# Substitutions in a minibinder against an amidohydrolase

The target is an amidohydrolase: MAMDFTTLLSAPPSGRRTALIVDHQHYARAVVLQGRPVPWTDPVAFAQYTGQVQGLLRSDTTLLDLGAYYDDVLAREDALRTGLSARPRTGYALRTLLAHEPTAVAAAELAEVVARASAAPLVVQIPSPMLWLARTHELSGAGLLTDLTADHAETAAMYVADWLRRLAAPPVSMLLLDERDPRAGQLPQLDDSVHAPVVNMTDHYRWALGRRTGQGVKVAGSGLTGPRIPQEFWRGDGVALPSGDFLLADIPADAAPETVLAQLAKLN

The starting minibinder is: SVTRKELLETIDEVLDAGFVSDEGLQRVIRAILNADDVDEKRSRDVLRAYFAGDREEAISLIKAFREVLRAE

The predicted pose of the binder on its target:
Amino acid sequence: MAMDFTTLLSAPPSGRRTALIVDHQHYARAVVLQGRPVPWTDPVAFAQYTGQVQGLLRSDTTLLDLGAYYDDVLAREDALRTGLSARPRTGYALRTLLAHEPTAVAAAELAEVVARASAAPLVVQIPSPMLWLARTHELSGAGLLTDLTADHAETAAMYVADWLRRLAAPPVSMLLLDERDPRAGQLPQLDDSVHAPVVNMTDHYRWALGRRTGQGVKVAGSGLTGPRIPQEFWRGDGVALPSGDFLLADIPADAAPETVLAQLAKLN
Amino acid sequence: SVTRKELLETIDEVLDAGFVSDEGLQRVIRAILNADDVDEKRSRDVLRAYFAGDREEAISLIKAFREVLRAE
């Protein structure tokens, strides 16, 4: 049912020679929503928004950022936010967030409506488990996480892996672990084996697993890369495009729409 | 949050059914993930086996965990 990510790269839905993954979020909020809030709690409006963005930008994927979804949940749900601090134990905040049934069910519904609103394969983005653990720990009011161990990181990956079962029904093509959070520089460098629970779940569902940094995307176990298009490109500058198996576009909110359209037309 | 007593009750229900279903195992795993004030090492060992796909080892470790929970 879901398009295999390798198939996407060989035959992008747009007809491009090189597949383009677009992170629309900053630009589309400014241009499509005109600064209005993303309609995270209204599936009909979210589907309409998704369709408008895909028609405008012609991404070869449909990106759903469930990290951003949960940030919105925590801004709106006082009881859940307060519940993150019920125990100071490392990992408690992330467990509490992901175990919250009504918002996890709603996240899966968003994935379903996004998949129906666009023919382009669905990519679900979340913070990497270790960074999500650190972010939720800070949001709980427990302060900076200074003593994270490999066991803590593995436990975070287990919480995430269990939560991923909610996304088994939507036609996900890739799970994208967002590693851009500056907290990454303050956390220990741990062996990649701490992510094994997430790796195993994506293997089970036959999803590609991507890791996103400021330089772009690397697809685990494949050697495939999708470098980020430099920001200057979206401002009309004559910069050289990077080489890769695909490209990542992260379009700035303040890019001029006529320039963005002109630059998108150059991507083939 | 799952108490020690609630975890043991879930394990008993699943193991005493005579056949451990996939749904039953998932119930135990979720209970372990959400339990507080239980043996952390035993919890982690079960979870590692489960997420590695080693169903038989996960069940064996759950049975051992059950005996520890009963002794308390």
């Amino acid at each position: 049912m879901a398009m295999d990510f390798t198939t996407l790269l060989s035959a992008p839905p747009s007809g491009r020679r090189t597949a383009l993954i677009v992170d629309h979020q900053h630009y589309a909020r400014a241009v499509v929503l005109q600064g209005r809030p993303v309609p995270w709690t209204d599936p009909v409006a979210f589907a309409q928004y998704t369709g408008q963005v895909q028609g405008l930008l012609r991404s070869d994927t449909t990106l759903l950022d469930l990290g951003a979804y949960y940030d919105d949940v925590l801004a709106r749900e006082d009881a859940l936010r307060t519940g993150l601090s019920a125990r100071p134990r490392t990992g408690y905040a992330l467990r509490t967030l992901l175990a919250h049934e009504p918002t996890a069910v709603a996240a899966a519904e968003l994935a379903e409506v996004v998949a129906r609103a666009s023919a382009a394969p669905l990519v679900v983005q979340i913070p990497s488990p270790m960074l999500w653990l650190a972010r939720t720990h800070e949001l709980s009011g427990a302060g900076l996480l200074t003593d994270l161990t490999a066991d803590h990181a593995e436990t975070a990956a287990m919480y995430v892996a269990d939560w991923l079962r909610r996304l088994a029904a939507p036609p996900v093509s890739m799970l994208l672990l967002d590693e851009r959070d500056p907290r990454a520089g303050q956390l220990p460098q741990l062996d990649d084996s701490v992510h094994a629970p997430v790796v195993n779940m994506t293997d089970h569902y036959r999803w590609a697993l991507g890791r996103r940094t400021g330089q772009g995307v690397k697809v685990a176990g494949s050697g495939l890369t999708g470098p980020r298009i430099p920001q200057e490109f979206w401002r009309g500058d004559g910069v050289a495009l990077p080489s890769g198996d695909f490209l990542l576009a992260d379009i700035p909110a303040d890019a001029a729409p006529e320039t963005v359209l002109a630059q998108l037309a150059k991507l083939n | 949050s799952v108490t020690r007593k609630e975890l043991l009750e879930t394990i008993d229900e699943v193991l005493d059914a005579g056949f451990v279903s996939d749904e039953g195992l998932q119930r135990v795993i979720r209970a372990i993930l959400n339990a507080d004030d239980v043996d952390e090492k035993r919890s982690r060992d079960v979870l590692r086996a489960y997420f590695a796909g080693d169903r038989e080892e996960a069940i064996s470790l759950i049975k051992a965990f059950r005996e520890v929970l009963r002794a308390e």

All structures and binding changes described here are computed predictions, not measurements.

## The third helix and the acidic loop

The first variant, A52->Q in the binder's third helix, is predicted to be harmful. Alanine and glutamine both merely graze target N200, so the contacts do not explain the loss. The starting design remains the parent, meaning the best design so far, from which each variant is made and against which it is judged.

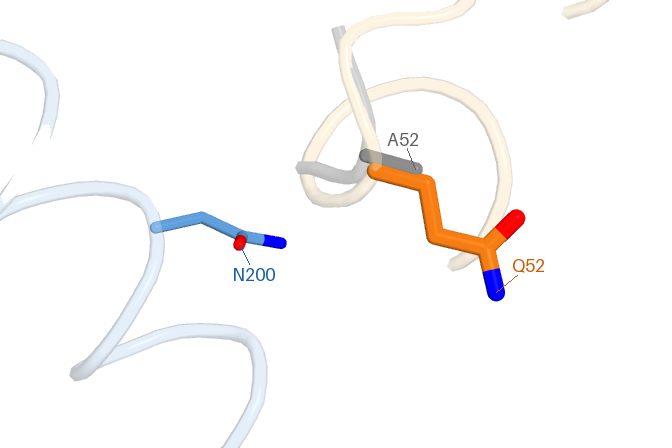
A52->Q beside target N200, with the old side chain in gray, the new one in orange and the target's residue in blue. Throughout, dashed lines are the polar contacts of just the one model drawn; a bond that most other predictions lack is treated as absent in the text.

With D36->N, in the loop between the second and third helices, computed binding goes down sharply. The parent's aspartate rests against target R87 and forms salt bridges with R87, R89 and R95, whereas the variant cannot be placed reliably on the target. Asparagine is nearly the same size but neutral, which suggests that the negative charge is what suits this arginine cluster.

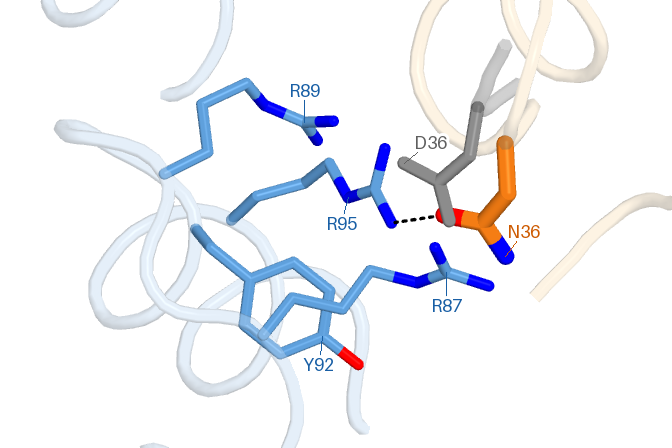
D36->N with target R87, R89, Y92 and R95.

The combination of R30->Q, D37->I, R44->G and F51->H is predicted to be very damaging. In the parent, binder R30 pairs with target D162, binder D37 with target R87, and binder R44 with target D151 and E154. Binder F51 lies on a largely hydrophobic patch formed by target M158, A161, D162, P197 and M201. The variant has no dependable binding mode, and the loss cannot be assigned to any one substitution.

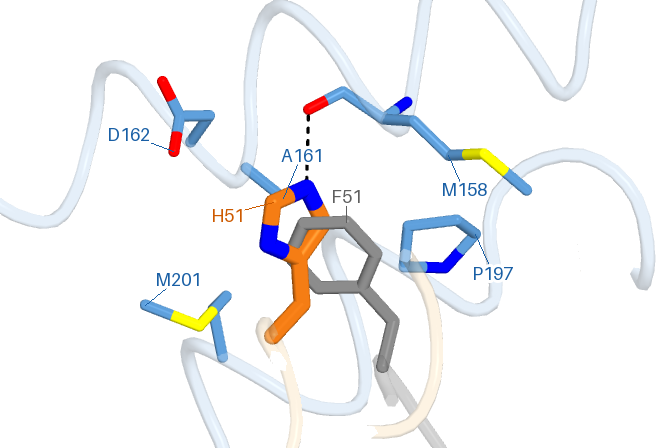
F51->H with target M158, A161, D162, P197 and M201.

R44->K, in the third helix, is predicted to be helpful. Arginine forms salt bridges with target D151 and E154 and hydrogen bonds to T155 and the backbone of D151. Lysine keeps only the D151 salt bridge and the T155 hydrogen bond, so the contacts offer no clear reason for the gain. This variant becomes the parent.

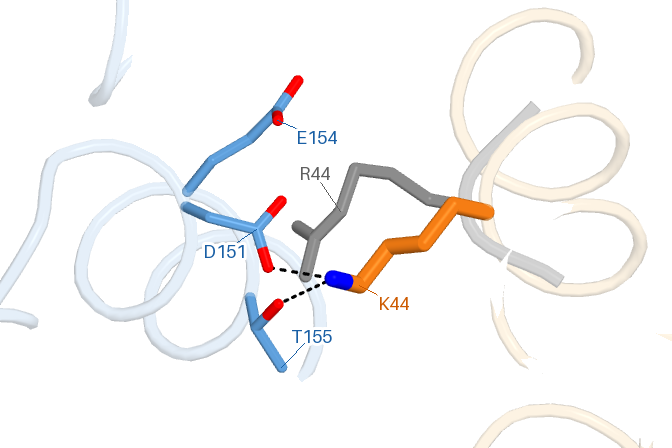
R44->K with target D151, E154 and T155.

Back in the loop, D37->G is predicted to be strongly harmful. The salt bridge to target R87 disappears, and glycine makes no lasting contact in its place. The missing charge is a likely cause, perhaps compounded by a more flexible loop.

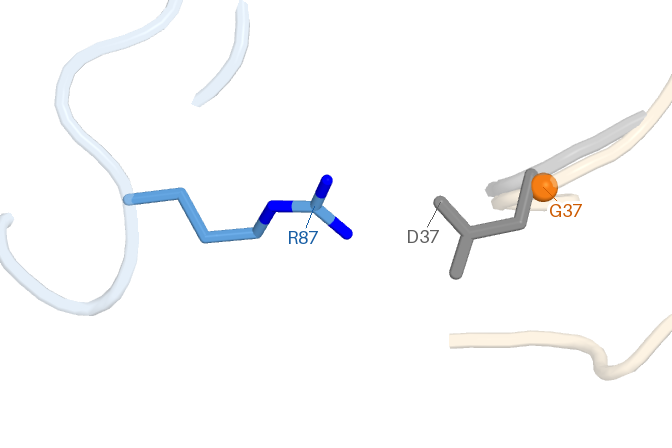
D37->G with target R87.

## The hydrophobic patch and the arginine cluster

F51->L, in the third helix, sends computed binding far down. Phenylalanine spans the target surface from M158 to M201, while its backbone hydrogen-bonds to N200; with leucine, the binder's placement is uncertain. Hydrophobicity alone seems insufficient here, and the patch probably favors the reach and flat face of a ring.

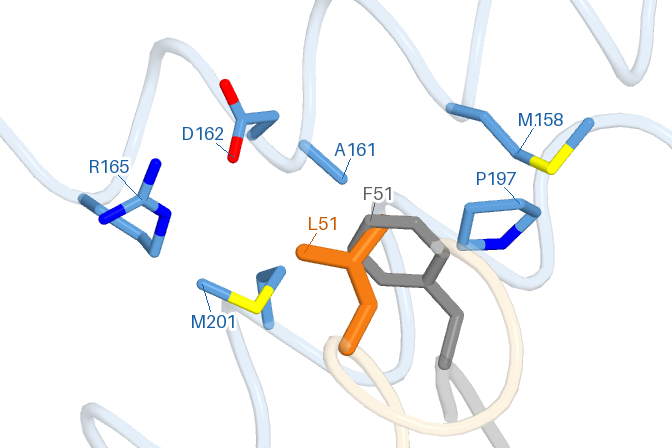
F51->L with target M158, A161, D162, R165, P197 and M201.

In the second helix, L33->Y is predicted to be severely damaging. Leucine nestles against target M158, Y159 and D162, and the tyrosine variant yields no trustworthy complex. A longer, more rigid side chain may not fit this space.

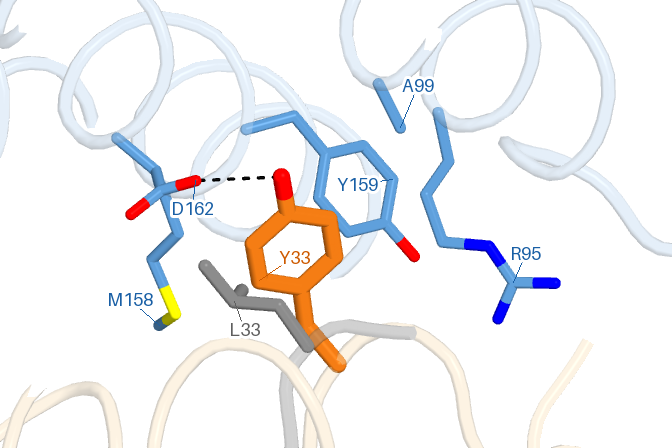
L33->Y with target R95, A99, M158, Y159 and D162.

The loop substitution D36->Y is predicted to be very harmful. Tyrosine lies against target R87, R89 and Y92 and hydrogen-bonds to the backbone of R89, but the aspartate's salt bridges are gone. Elsewhere, binder E40 gains a salt bridge to target R89, and binder L33 loses touch with target M158. The new contacts apparently cannot replace a charge at position 36.

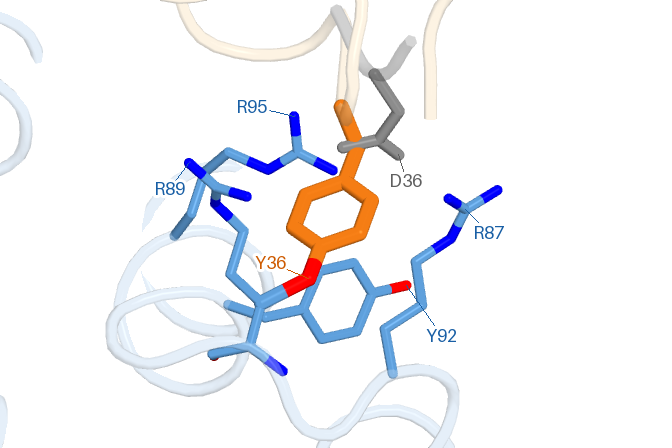
D36->Y with target R87, R89, Y92 and R95.

At the next position, D37->W brings computed binding down steeply. Tryptophan gives up the salt bridge to target R87 and finds no stable partner. Binder K44 gains a hydrogen bond to the backbone of target D151, while binder L33 leaves target M158. Since both glycine and tryptophan fare badly, charge is a more plausible explanation than size.

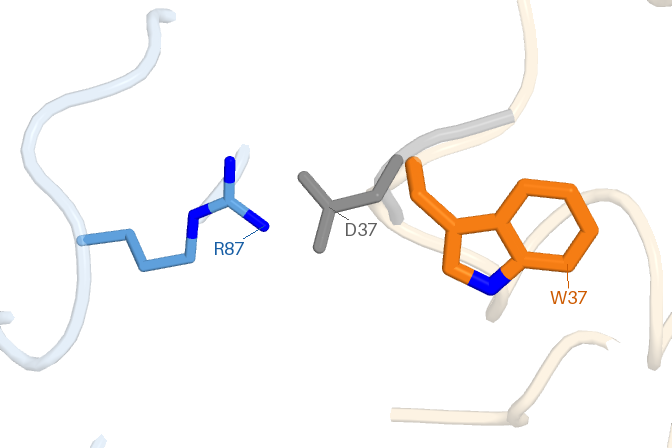
D37->W with target R87.

Together, R30->H, L33->R, L47->M and F51->W are predicted to be highly damaging. They replace the salt-bridge partner of target D162 along with the hydrophobic side chains gathered around target M158, and no reliable arrangement of the complex emerges. A charge at position 33 or extra bulk at 51 could contribute, but this variant does not separate the effects.

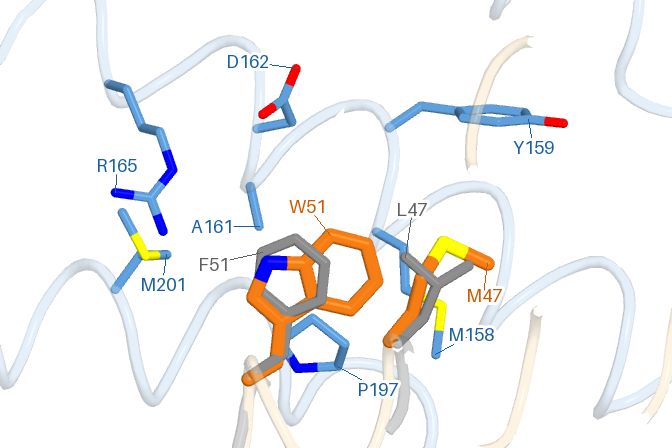
F51->W and L47->M, with the variant overlaid on the parent's pose, beside target M158, Y159, A161, D162, R165, P197 and M201.

## Along the third helix and past its end

With G53->F, in the loop after the third helix, computed binding goes up. Glycine has no persistent contact with the target, whereas phenylalanine settles against target N200, M201 and H204. Binder F51 also touches M201, so the new ring probably extends an existing hydrophobic contact. The parent now carries both K44 and F53.

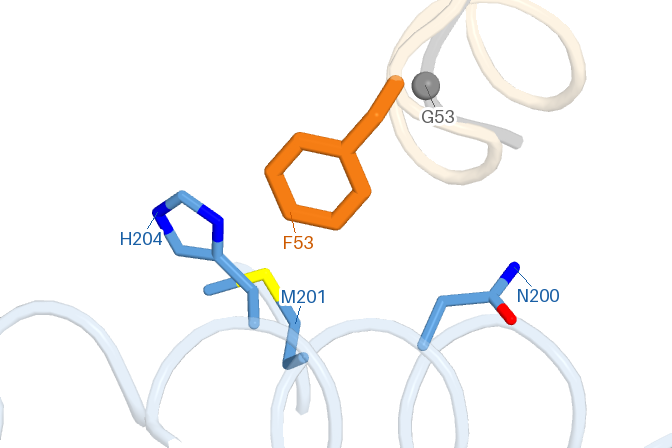
G53->F with target N200, M201 and H204.

A variant with N34->D, D37->W, R48->H and F51->Y is predicted to be tolerated, with about the same binding as the parent, and is not carried forward. Binder D34 forms a salt bridge with target R95, which asparagine only brushes. Binder H48 exchanges salt bridges to target D151 and E154 for a hydrogen bond to E154, and binder Y51 stays on target M158, A161 and P197 but leaves D162 and M201. Binder W37 again has no lasting contact. It may cost less here because D37 only skims target R87 in this parent, or because D34 compensates.

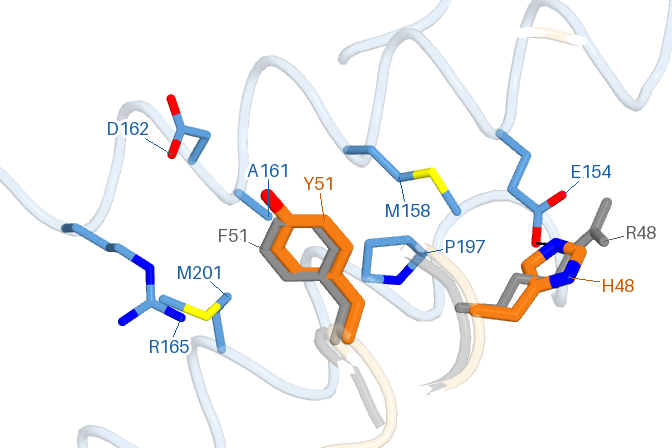
F51->Y and R48->H with target E154, M158, A161, D162, R165, P197 and M201.

When L33->S, K44->R, R48->K and F51->S are combined, computed binding goes down a long way. Binder S33 keeps a backbone hydrogen bond to target R95 but none of leucine's packing, and binder S51 reaches only target P197. Binder R44 and K48 still pair with target D151 and E154, respectively. Lost hydrophobic surface is a plausible cause, although neither serine is tested alone.

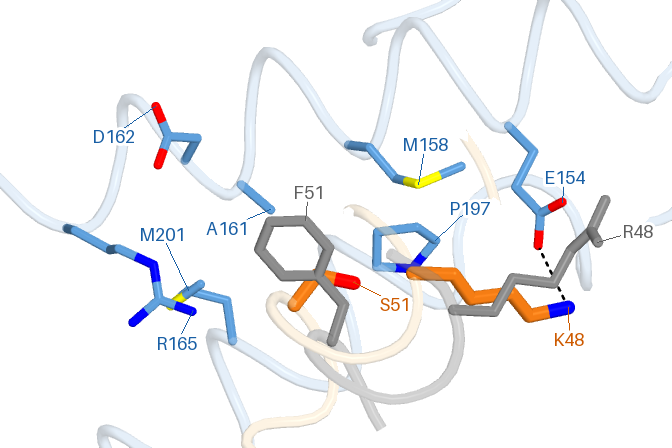
F51->S and R48->K with target E154, M158, A161, D162, R165, P197 and M201.

The set S43->V, K44->R, F53->G and A71->K is predicted to be strongly damaging. Binder positions 43 and 71 make no sustained target contact before or after. Binder R44 keeps the salt bridge to target D151 but lacks lysine's hydrogen bond to T155, and binder G53 forfeits the packing against target N200, M201 and H204. Salt bridges from binder D36 to target R89 and from binder R48 to target D151 also lapse. Removing the ring probably contributes, given its predicted benefit alone, but may not explain the whole loss.

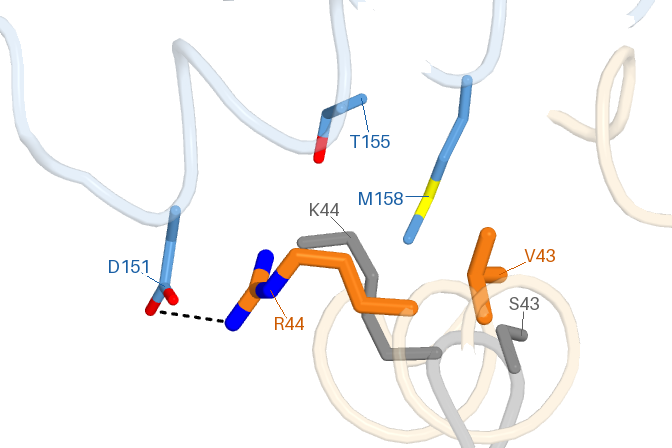
K44->R and S43->V with target D151, T155 and M158.

## Charged contacts and outlying positions

In the acidic loop, D36->S is predicted to be harmful. Serine keeps none of the aspartate's contacts with target R87, R89 and R95. An amide, an aromatic ring and a small hydroxyl side chain have now each fallen short here, which points to their shared lack of charge.

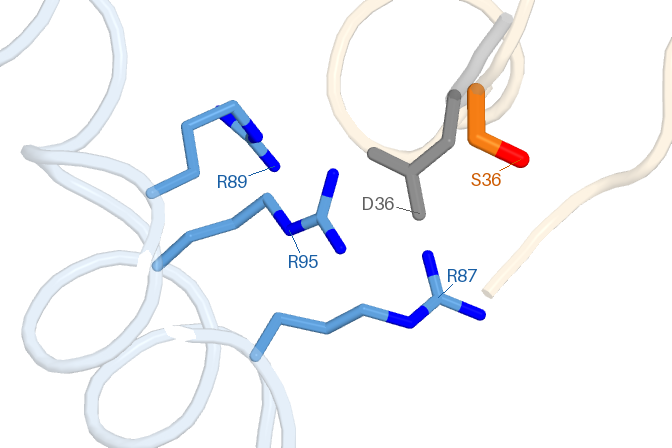
D36->S with target R87, R89 and R95.

A71->R, in the fourth helix, is predicted to be harmless, leaving binding essentially unchanged. Neither side chain engages the target in a lasting way, which is consistent with that result. The parent keeps A71.

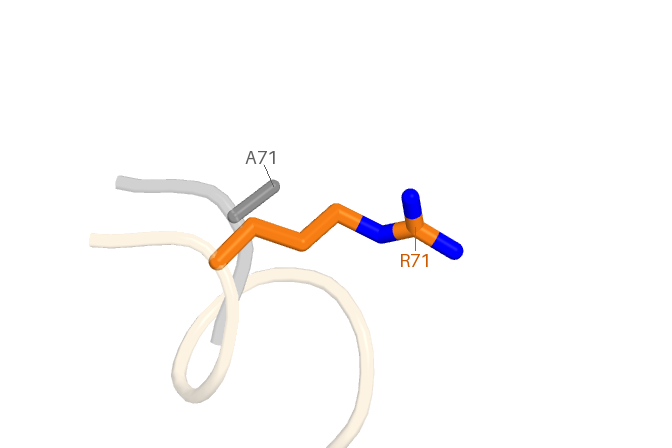
A71->R, with no target residue near enough to be drawn.

Made together, D12->N, R30->S, N34->Q and K44->R are predicted to be advantageous. Position 12, in the first helix, has no stable target contact in either form. In the second helix, binder S30 gives up the salt bridge to target D162 but also removes a positive charge from beside target R165 and R166. Binder Q34 turns a glancing contact with target R95 into packing and a backbone hydrogen bond. Binder R44 regains its salt bridge to target E154 and its hydrogen bond to the D151 backbone.

Reduced repulsion and a closer fit at R95 are both plausible contributors, but neither is isolated. Nor can R44 be credited, since lysine is favored when that position is changed alone. All four substitutions pass into the new parent.

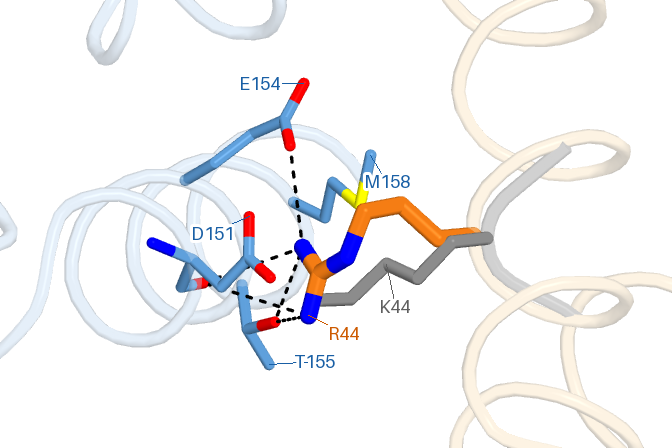
K44->R with target D151, E154, T155 and M158.

With R44->Y, computed binding goes down. Tyrosine hydrogen-bonds to target D151 and E154 and leans on M158, but arginine's salt bridges and its hydrogen bond to T155 are lost. This acidic site seems to prefer a positive charge to a neutral hydrogen-bond donor, and R44 stays.

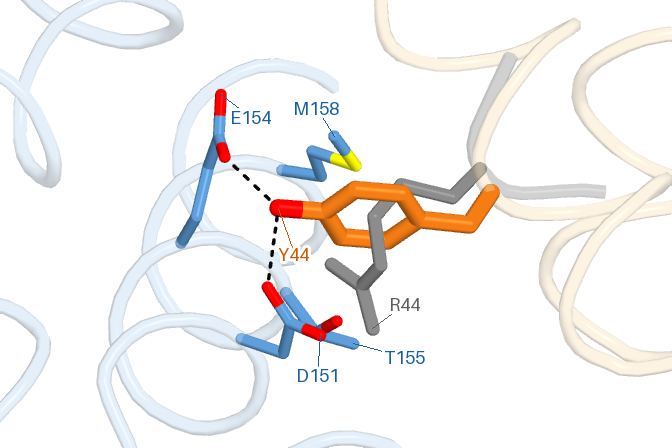
R44->Y with target D151, E154, T155 and M158.

## The interface as a whole

The best design differs from the start by D12->N, R30->S, N34->Q and G53->F, with position 44 back at arginine. Its computed binding is far better than that of the starting design, and its interface is predicted with confidence.

Its sequence is: SVTRKELLETINEVLDAGFVSDEGLQRVISAILQADDVDEKRSRDVLRAYFAFDREEAISLIKAFREVLRAE

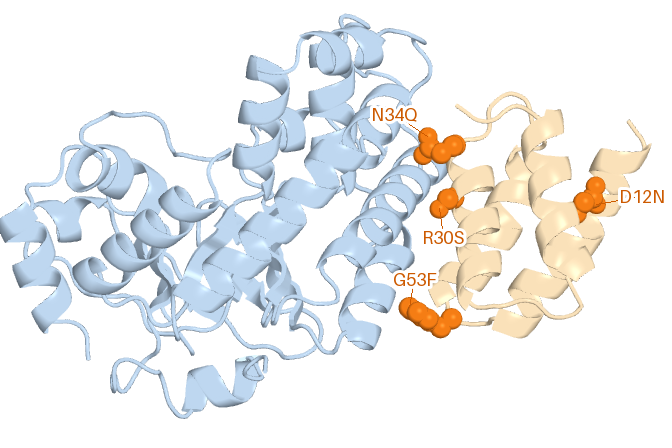
The final complex, with the target in pale blue, the binder in pale orange and the side chains that differ from the start as orange spheres.

The predictions favor a binder that combines hydrophobic packing with two oppositely charged sites. For packing, they favor leucine at binder position 33, against target Y159 and D162, and phenylalanines at 51 and 53, covering the surface from target M158 to H204. Binder L47 also rests on target M158, though it is never varied alone. Tyrosine at 51 is tolerated in one combination.

For charge, they favor aspartate at binder position 36, facing target R87, R89 and R95, supported by another at 37 whose importance appears to depend on context. Target D151 and E154 are best met by arginine or lysine at binder position 44, with binder R48 adding a salt bridge to E154. Serine at 30 and glutamine at 34 are supported only as part of a group of substitutions.

The predictions argue against neutralizing the acidic loop, placing tyrosine at 33 or 44, and replacing the rings at 51 and 53 with smaller, nonaromatic residues.